Mutating a minibinder against a DUF922 protein

The surface covered here is a β-strand edge, flanked by loops and helical side chains, on a DUF922 domain-containing protein from Aquimarina. A 67-residue minibinder lays its first strand along that edge, pairing backbone to backbone.

Target sequence: MRVFAFLLFFSIQLVAQNNENSTKKRVTYSQQPKLTWESFKGFMPSNTDFAASVNTGIGFKWSYSTNQNKIDLQYEVESYVQPYFSWVDENEKDVELLKHEQLHFDITELFARKFRKRLDEYEFGRNIRKAMQKIHGDIEFERIQMQEAYDSETAHSKNEEQQLIWELKIAKLLKDFEAYSE

Starting binder: MSPNERIFYMKESDGEEVEVVHDKDKDIFTVSFKTPYESKTLKLNREQALEFLKKNFPDFDSGYEKL

This is the structural model for those sequences.
């Protein structure tokens, strides 16, 4: 093997190891919209005040090509849970806790639908990279703000009245954005 | 951007980010990636780029098999 092959081997090995530690399987909302306790496969931290944590996120892929002045923009947005980064205290499992974690996933899906809508409405400009970065950044900022408001107003699952208010709110918003589901 | 290029991009909430710029005229792939541990840019031929992406970013399959 030449120097280049050896260098690629080192880089591939390092990045592959990091991916294995951080890229455990994801389950998308379209594959399985409802969480069960089988969605929580991670290790519980030894010094936490919380009974559960769900790890959700948005994946964004886009491609852009030109061919003789024909522009082609393609995109894919998905919401997902990462089961191996989600955990629950086995002694605290109950229906109300699962409902709380479910709504974190529902909020993530809501913002995936909002993201698809903004991408559908995007009118081509001169700097597509900057436009995609702005749309993505705005979506993630807004998602994080709503996730934080949800936990704050429900006191991390302890305010059942607020939990119901939020459940009804998000159910309505998901229905309003149903055209942008996958 | 070049009249004969393609761009493929992925970013996830956890901060992993990959961009591939394919120069169709030279058939050269500029792979720029960012992980929690490093940030790097590589210039690769087609076979190297496909092998690298399949091994290191298996969730980045958006169109790279069409390269």
């Amino acid at each position: 093997m030449r120097v280049f092959a050896f260098l690629l081997f080192f880089s591939i090995q390092l990045v592959a190891q990091n991916n294995e530690n951080s890229t455990k399987k994801r389950v998308t909302y379209s594959q399985q919209p409802k969480l069960t306790w089988e969605s929580f496969k991670g290790f519980m931290p030894s010094n936490t005040d919380f009974a559960a944590s769900v790890n959700t996120g948005i994946g964004f892929k886009w491609s852009y090509s030109t061919n003789q002045n024909k522009i082609d923009l393609q995109y894919e947005v998905e919401s997902y849970v990462q089961p191996y980064f989600s955990w629950v205290d086995e002694n605290e499992k109950d229906v109300e806790l699962l409902k709380h974690e479910q709504l974190h996933f529902d909020i993530t899906e809501l913002f995936a639908r909002k993201f698809r809508k903004r991408l559908d409405e995007y009118e081509f400009g001169r700097n597509i990279r900057k436009a995609m970065q702005k749309i993505h950044g705005d979506i993630e900022f807004e998602r994080i703000q709503m996730q934080e408001a949800y936990d704050s107003e429900t006191a991390h699952s302890k305010n059942e009245e607020q939990q119901l208010i939020w459940e009804l709110k998000i159910a309505k918003l998901l229905k309003d954005f149903e055209a942008y589901s996958e | 951007m070049s009249p004969n290029e393609r761009i493929f991009y992925m970013k996830e909430s956890d901060g992993e980010e990959v961009e591939v710029v394919h120069d169709k005229d030279k058939d050269i792939f500029t792979v720029s990636f960012k992980t929690p541990y490093e940030s790097k840019t590589l210039k690769l031929n087609r076979e190297q780029a496909l092998e690298f992406l399949k091994k290191n970013f298996p969730d980045f399959d958006s169109g790279y098999e069409k390269l």

All structures and binding outcomes below come from computation, and none from measurement. Mutations are always in the binder. Each variant is built from and compared with the template, the best design up to that point.

1. Problem: Binder Tyr9 pairs with and packs against target Trp62, Ser13 hydrogen-bonds to target Ile58, Glu140 and Arg143, and Phe57 touches target Val15. What does Y9D + S13L + F57V do? Solution: Predicted binding is greatly reduced, and the model cannot place the binder reliably. Losing an aromatic ring or the serine hydroxyl could be responsible, but the three effects cannot be separated.

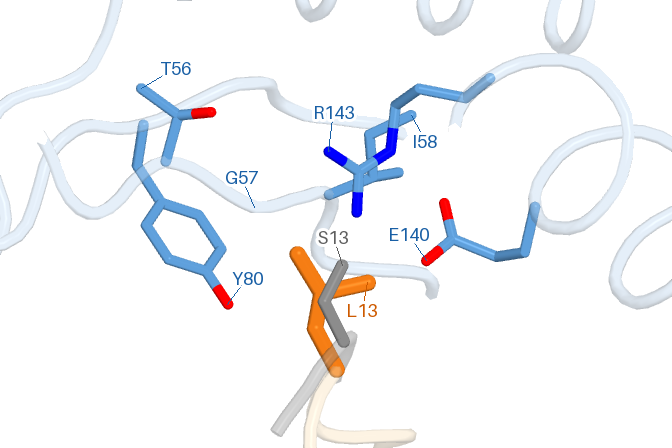
S13L near target Ile58, Glu140 and Arg143, with the old side chain gray, the new one orange and target residues blue. Only one of the repeated predictions is pictured each time, with dashes for its possible hydrogen bonds; only those that persist from model to model count as bonds in the text.

2. Problem: Binder Glu12 and Glu19 form salt bridges with target Arg26 and Arg129, respectively. How does E12I + E19I fare? Solution: Predicted binding is improved, and this becomes the template. Ile12 hydrogen-bonds to target Arg26 through its backbone, and Ile19 packs on target Arg129. In the shifted pose, binder Tyr9 reaches target Phe60 and binder Tyr64 reaches target Gln74, while Lys11 leaves target His136 and Ser13 loses its backbone pairing. Isoleucine suits strands, which may help, though neither mutation can be credited alone.

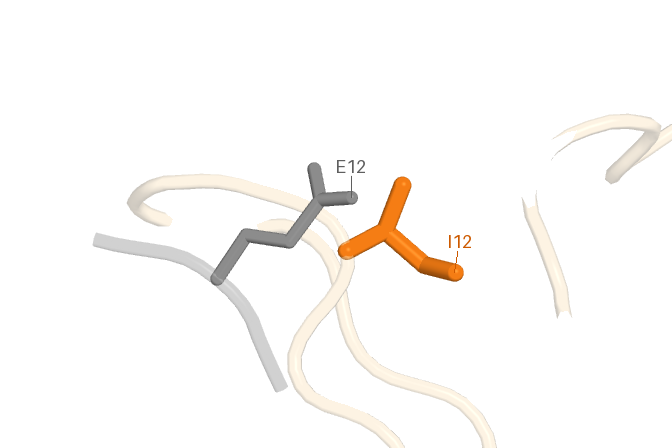
E12I, with no target residue close enough to draw.

3. Problem: Binder Glu5 grazes target Tyr64, Ser65 and Thr66, while Thr30 has no lasting target contact. What follows from E5K + T30I? Solution: The pair reduces predicted binding. Lys5 pairs with the backbone of target Thr66, and Ile30 stays out of contact. Elsewhere, two contacts appear and binder Tyr64 leaves target Gln74. These changes offer no clear explanation.

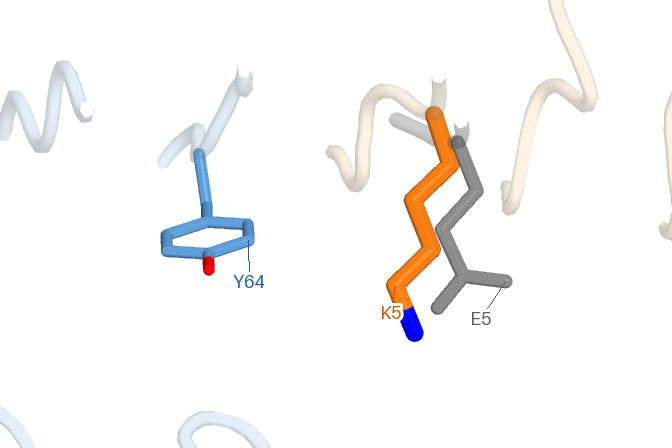
E5K beside target Tyr64.

4. Problem: Binder Tyr9 packs on target Phe60 and Trp62, and binder Ser62 brushes target Ser63. What is the effect of Y9E + S62N? Solution: Predicted binding is sharply reduced, with no dependable pose. As in variant 1, an acid replaces a ring beside aromatic target residues. That is a plausible cause, although both variants carry other mutations.

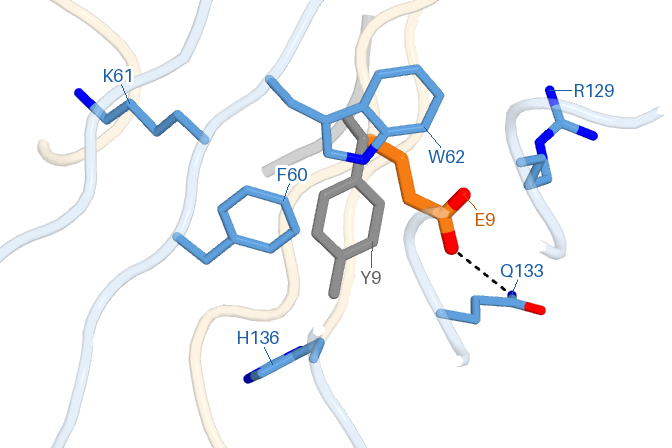
Y9E near target Phe60, Trp62 and His136.

5. Problem: Binder Asn4 lies lightly against target Thr66, while Ile7 packs on target Trp62, Tyr64 and Arg129. How does N4Y + I7N compare? Solution: A large reduction in predicted binding leaves the pose uncertain. Polar asparagine probably suits this largely aromatic patch poorly and favors a strand less than isoleucine does, but Tyr4 may contribute.

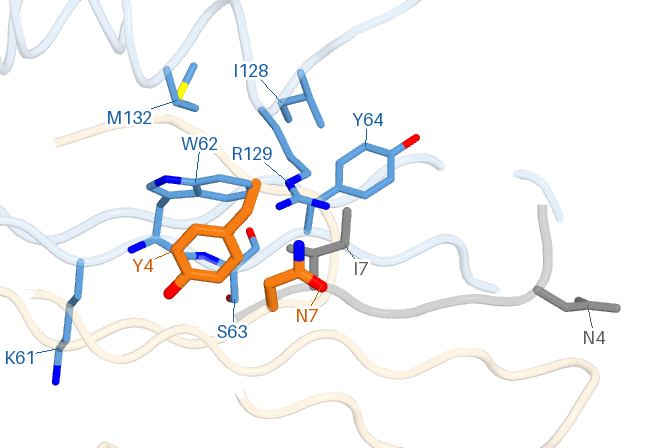
N4Y + I7N, with target Trp62, Tyr64 and Arg129.

6. Problem: Binder Asp14, in the loop after the first strand, only skims target Tyr80. What happens with D14F? Solution: Predicted binding is reduced. Phe14 finds no steady partner, and the pose shifts, restoring binder Lys11 against target His136 but separating binder Tyr64 from target Gln74. Aspartate may suit this turn better than an unpartnered hydrophobic ring.

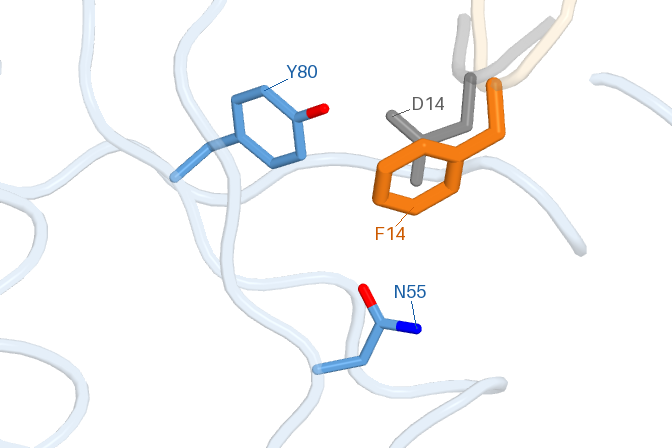
D14F near target Asn55 and Tyr80.

7. Problem: Binder Phe8 packs on target Ser63, Asn4 grazes target Thr66, and Ser13 now just brushes target Lys24 and Arg26. What does N4K + F8V + S13V bring? Solution: Predicted binding is much reduced, and no convincing complex forms. Ser13 again gives way to a hydrophobic residue, which might disturb the loop, but any of the three could be responsible.

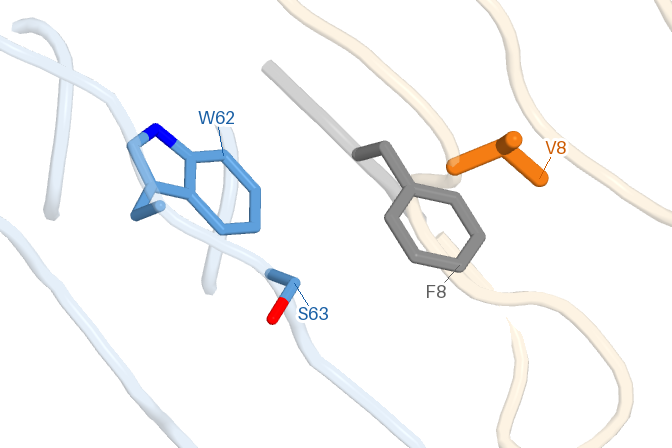
F8V beside target Trp62 and Ser63.

8. Problem: Binder Arg6 packs on target Ser65, Ile7 on target Trp62, Tyr64 and Arg129, and Ser62 lies lightly on target Ser63. Where does R6I + I7L + S62H lead? Solution: It greatly reduces predicted binding, and the binder's placement is unreliable. Leucine keeps position 7 hydrophobic, so either isoleucine's β-branched shape matters or the accompanying mutations do the damage.

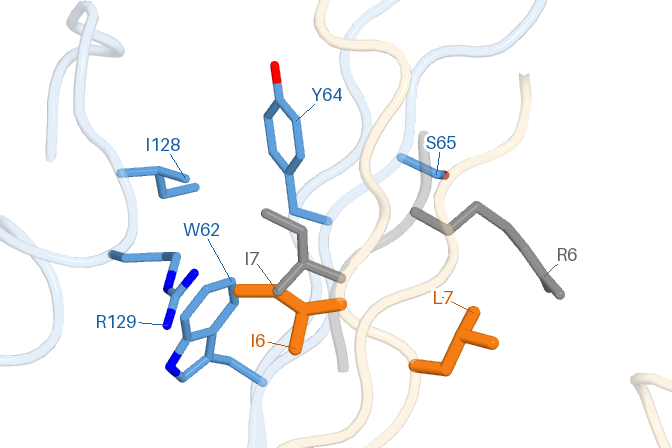
R6I + I7L near target Trp62, Tyr64 and Ser65.

9. Problem: Binder Glu65 hydrogen-bonds to target Ser65 and sits near the like charge of target Asp72. What does E65R do? Solution: Predicted binding is essentially unchanged, so the template stays. Arg65 makes no persistent contact. Relief of repulsion may offset the lost hydrogen bond, or neither may matter much.

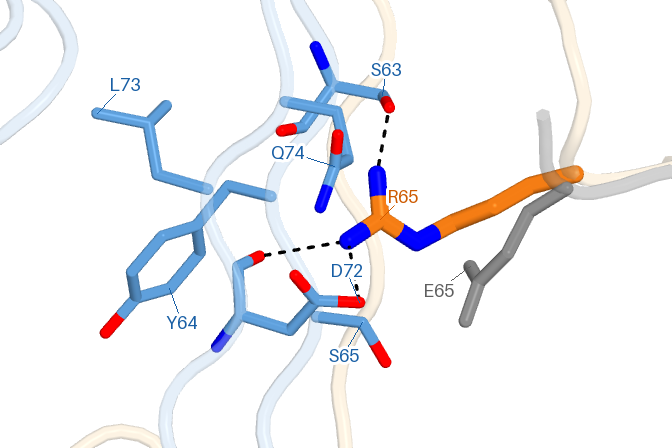
E65R near target Ser65, Asp72 and Gln74.

10. Problem: Binder Ile12 engages target Arg26 through a backbone hydrogen bond. How does I12Y fare? Solution: Predicted binding is greatly improved, giving a new template. Tyr12 packs on target Arg26, Gly59 and Tyr80. The pose shifts, returning binder Lys11 to target His136 and Ser13 to target Gly57 and Ile58, while Ile7 and Tyr9 lose some packing. Because target Gly59 has no side chain, it probably leaves room that a flat ring fills better than isoleucine or glutamate.

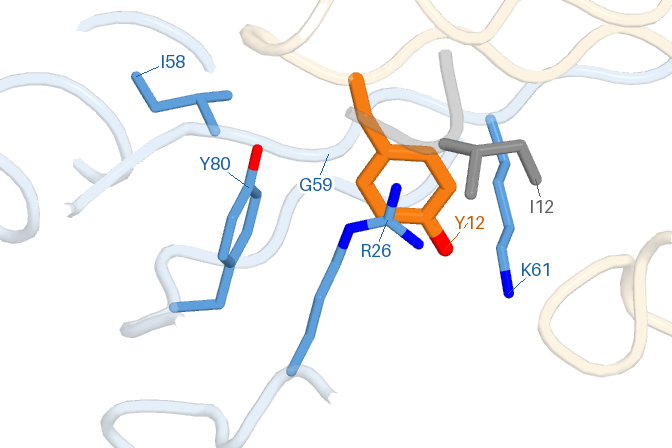
I12Y among target Arg26, Gly59, Lys61 and Tyr80.

11. Problem: Binder Phe8 rests on target Ser63, Glu16 forms a salt bridge with target Arg26, and Phe52 touches target Phe10. What comes of F8L + E16Q + F52Y? Solution: Predicted binding is heavily reduced, with no trustworthy pose. Glutamine gives up the charge that complements target Arg26, one possible cause alongside the two altered rings.

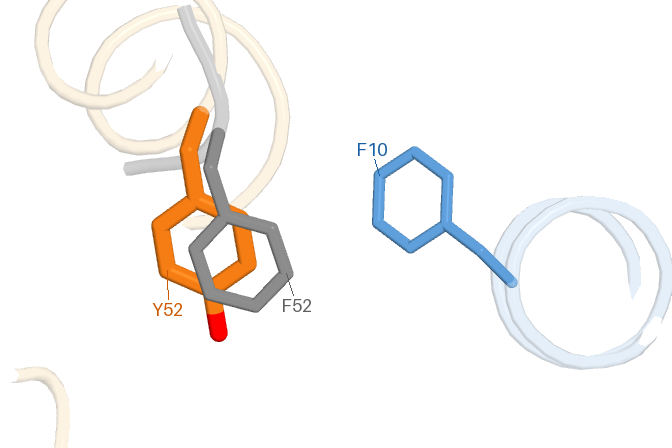
F52Y beside target Phe10.

12. Problem: Binder Phe8 contacts target Ser63, Tyr12 lies on target Arg26, Gly59 and Tyr80, and Lys40 touches target Phe6 and Phe9. What about F8V + Y12K + K40R? Solution: The variant shows a large reduction in predicted binding and cannot be placed with confidence. Lys12 would remove the ring and put positive charge near target Arg26 and Lys61. That is a likely cause, though F8V also appears in variant 7.

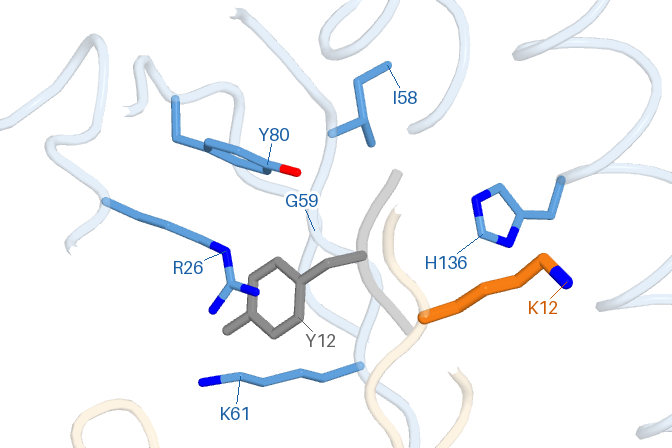
Y12K near target Arg26, Gly59, Lys61 and Tyr80.

13. Problem: Binder Ile19 now makes only glancing contact with target Arg129. What does I19W change? Solution: Predicted binding stays about level, and the template is retained. Trp19 packs on target Trp62 and Arg129, while the pose shifts and binder Phe52 leaves target Phe10. Extra packing here apparently brings no net benefit.

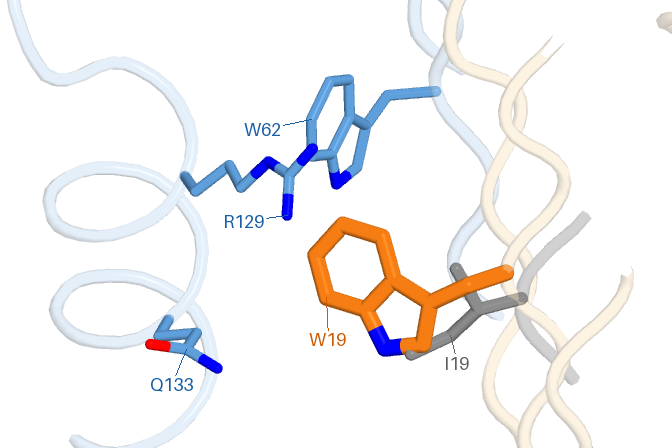
I19W near target Trp62, Arg129 and Gln133.

14. Problem: Binder Phe8 packs on target Ser63 and Tyr9 on target Trp62, while binder Gly63, in the second helix, has no steady contact. How does F8S + Y9F + G63F compare? Solution: Predicted binding is improved, and the variant becomes the template. Ser8 hydrogen-bonds to target Ser63, Phe9 keeps its hold on target Trp62, and Phe63 covers target Lys61, Trp62, Ser63, Tyr75 and Glu76. As the pose shifts, binder Arg6 gains a salt bridge with target Asp72, and a few peripheral contacts disappear. The smaller Ser8 may make room for Phe63, but no single mutation is isolated.

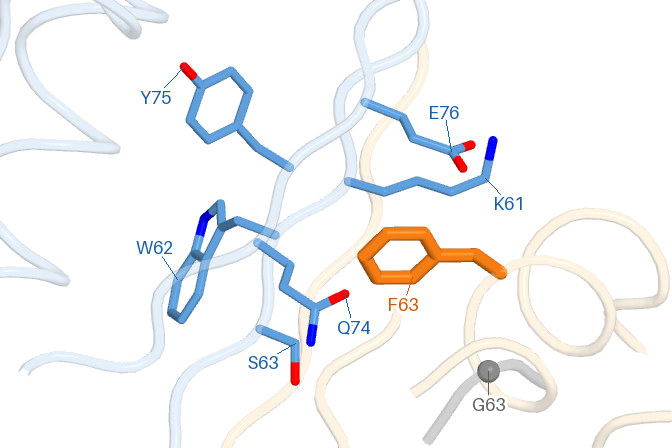
G63F beside target Lys61, Trp62, Ser63, Tyr75 and Glu76.

15. Problem: Binder Lys55, in the first helix, has no stable target contact. What is the effect of K55D? Solution: Predicted binding is practically unchanged, and the mutation is not kept. Asp55 is also out of contact, which probably explains why reversing the charge matters so little.

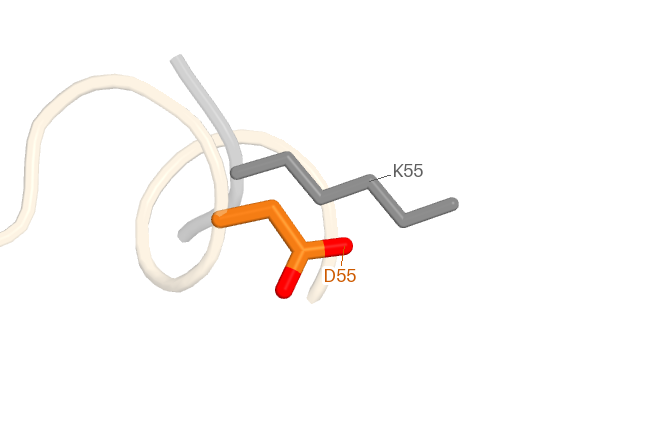
K55D, with no target residue near enough to show.

16. Problem: Binder Ser8 hydrogen-bonds to target Ser63, and binder Phe63 packs across the target's sheet. What does S8E + F63H do? Solution: Predicted binding remains about the same, so the template stands. Glu8 only grazes target Trp62 and Ser63, His63 has no steady contact, and binder Arg6 loses its salt bridge, while binder Asp59 gains a backbone hydrogen bond to target Lys61. The contacts do not explain this tolerance, which cautions against crediting Phe63 for variant 14.

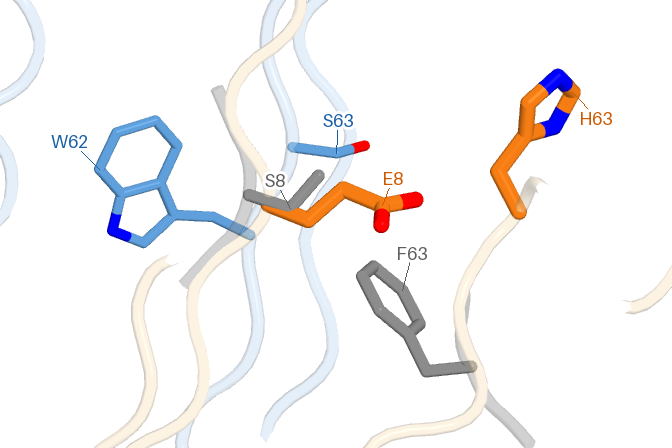
S8E + F63H, with target Trp62 and Ser63.

The best design overall is variant 14, which carries F8S + Y9F + E12Y + E19I + G63F relative to the start. Its predicted binding is greatly improved, and its interface is modelled with confidence.

Final binder: MSPNERISFMKYSDGEEVIVVHDKDKDIFTVSFKTPYESKTLKLNREQALEFLKKNFPDFDSFYEKL

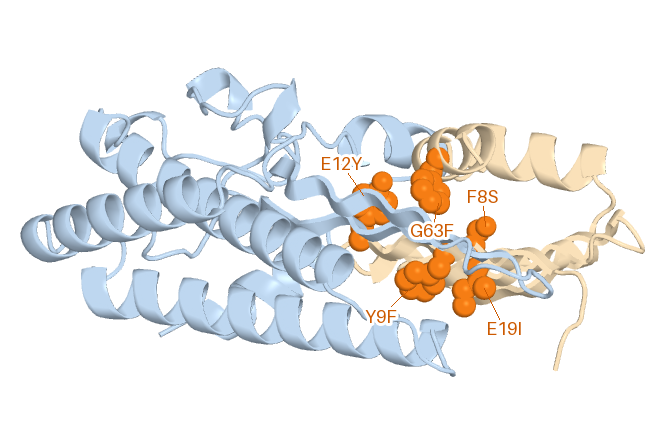
The final complex, with the target pale blue, the binder pale orange and side chains that differ from the start as orange spheres.

For this target, the predictions favor a strand whose positions 7, 9, 11 and 13 pair with the backbone of target Tyr64, Trp62, Phe60 and Ile58. The clearest side-chain preference is tyrosine at binder position 12, over target Gly59 and between target Arg26 and Tyr80. On evidence from combined mutations, they also favor isoleucine at 7, an aromatic ring at 9, serine at 13 near target Glu140 and Arg143, and an acid at 16 facing target Arg26. Position 19 accepts isoleucine or tryptophan. Ser8 with Phe63 fits well, though Glu8 with His63 does about as well, and reversing the charge at 55 or 65 makes little difference.

The predictions disfavor phenylalanine at binder position 14. Less certainly, since they never appear alone, the choices to avoid are acids at 9, lysine at 12, asparagine or leucine at 7, and valine or leucine at 8 and 13.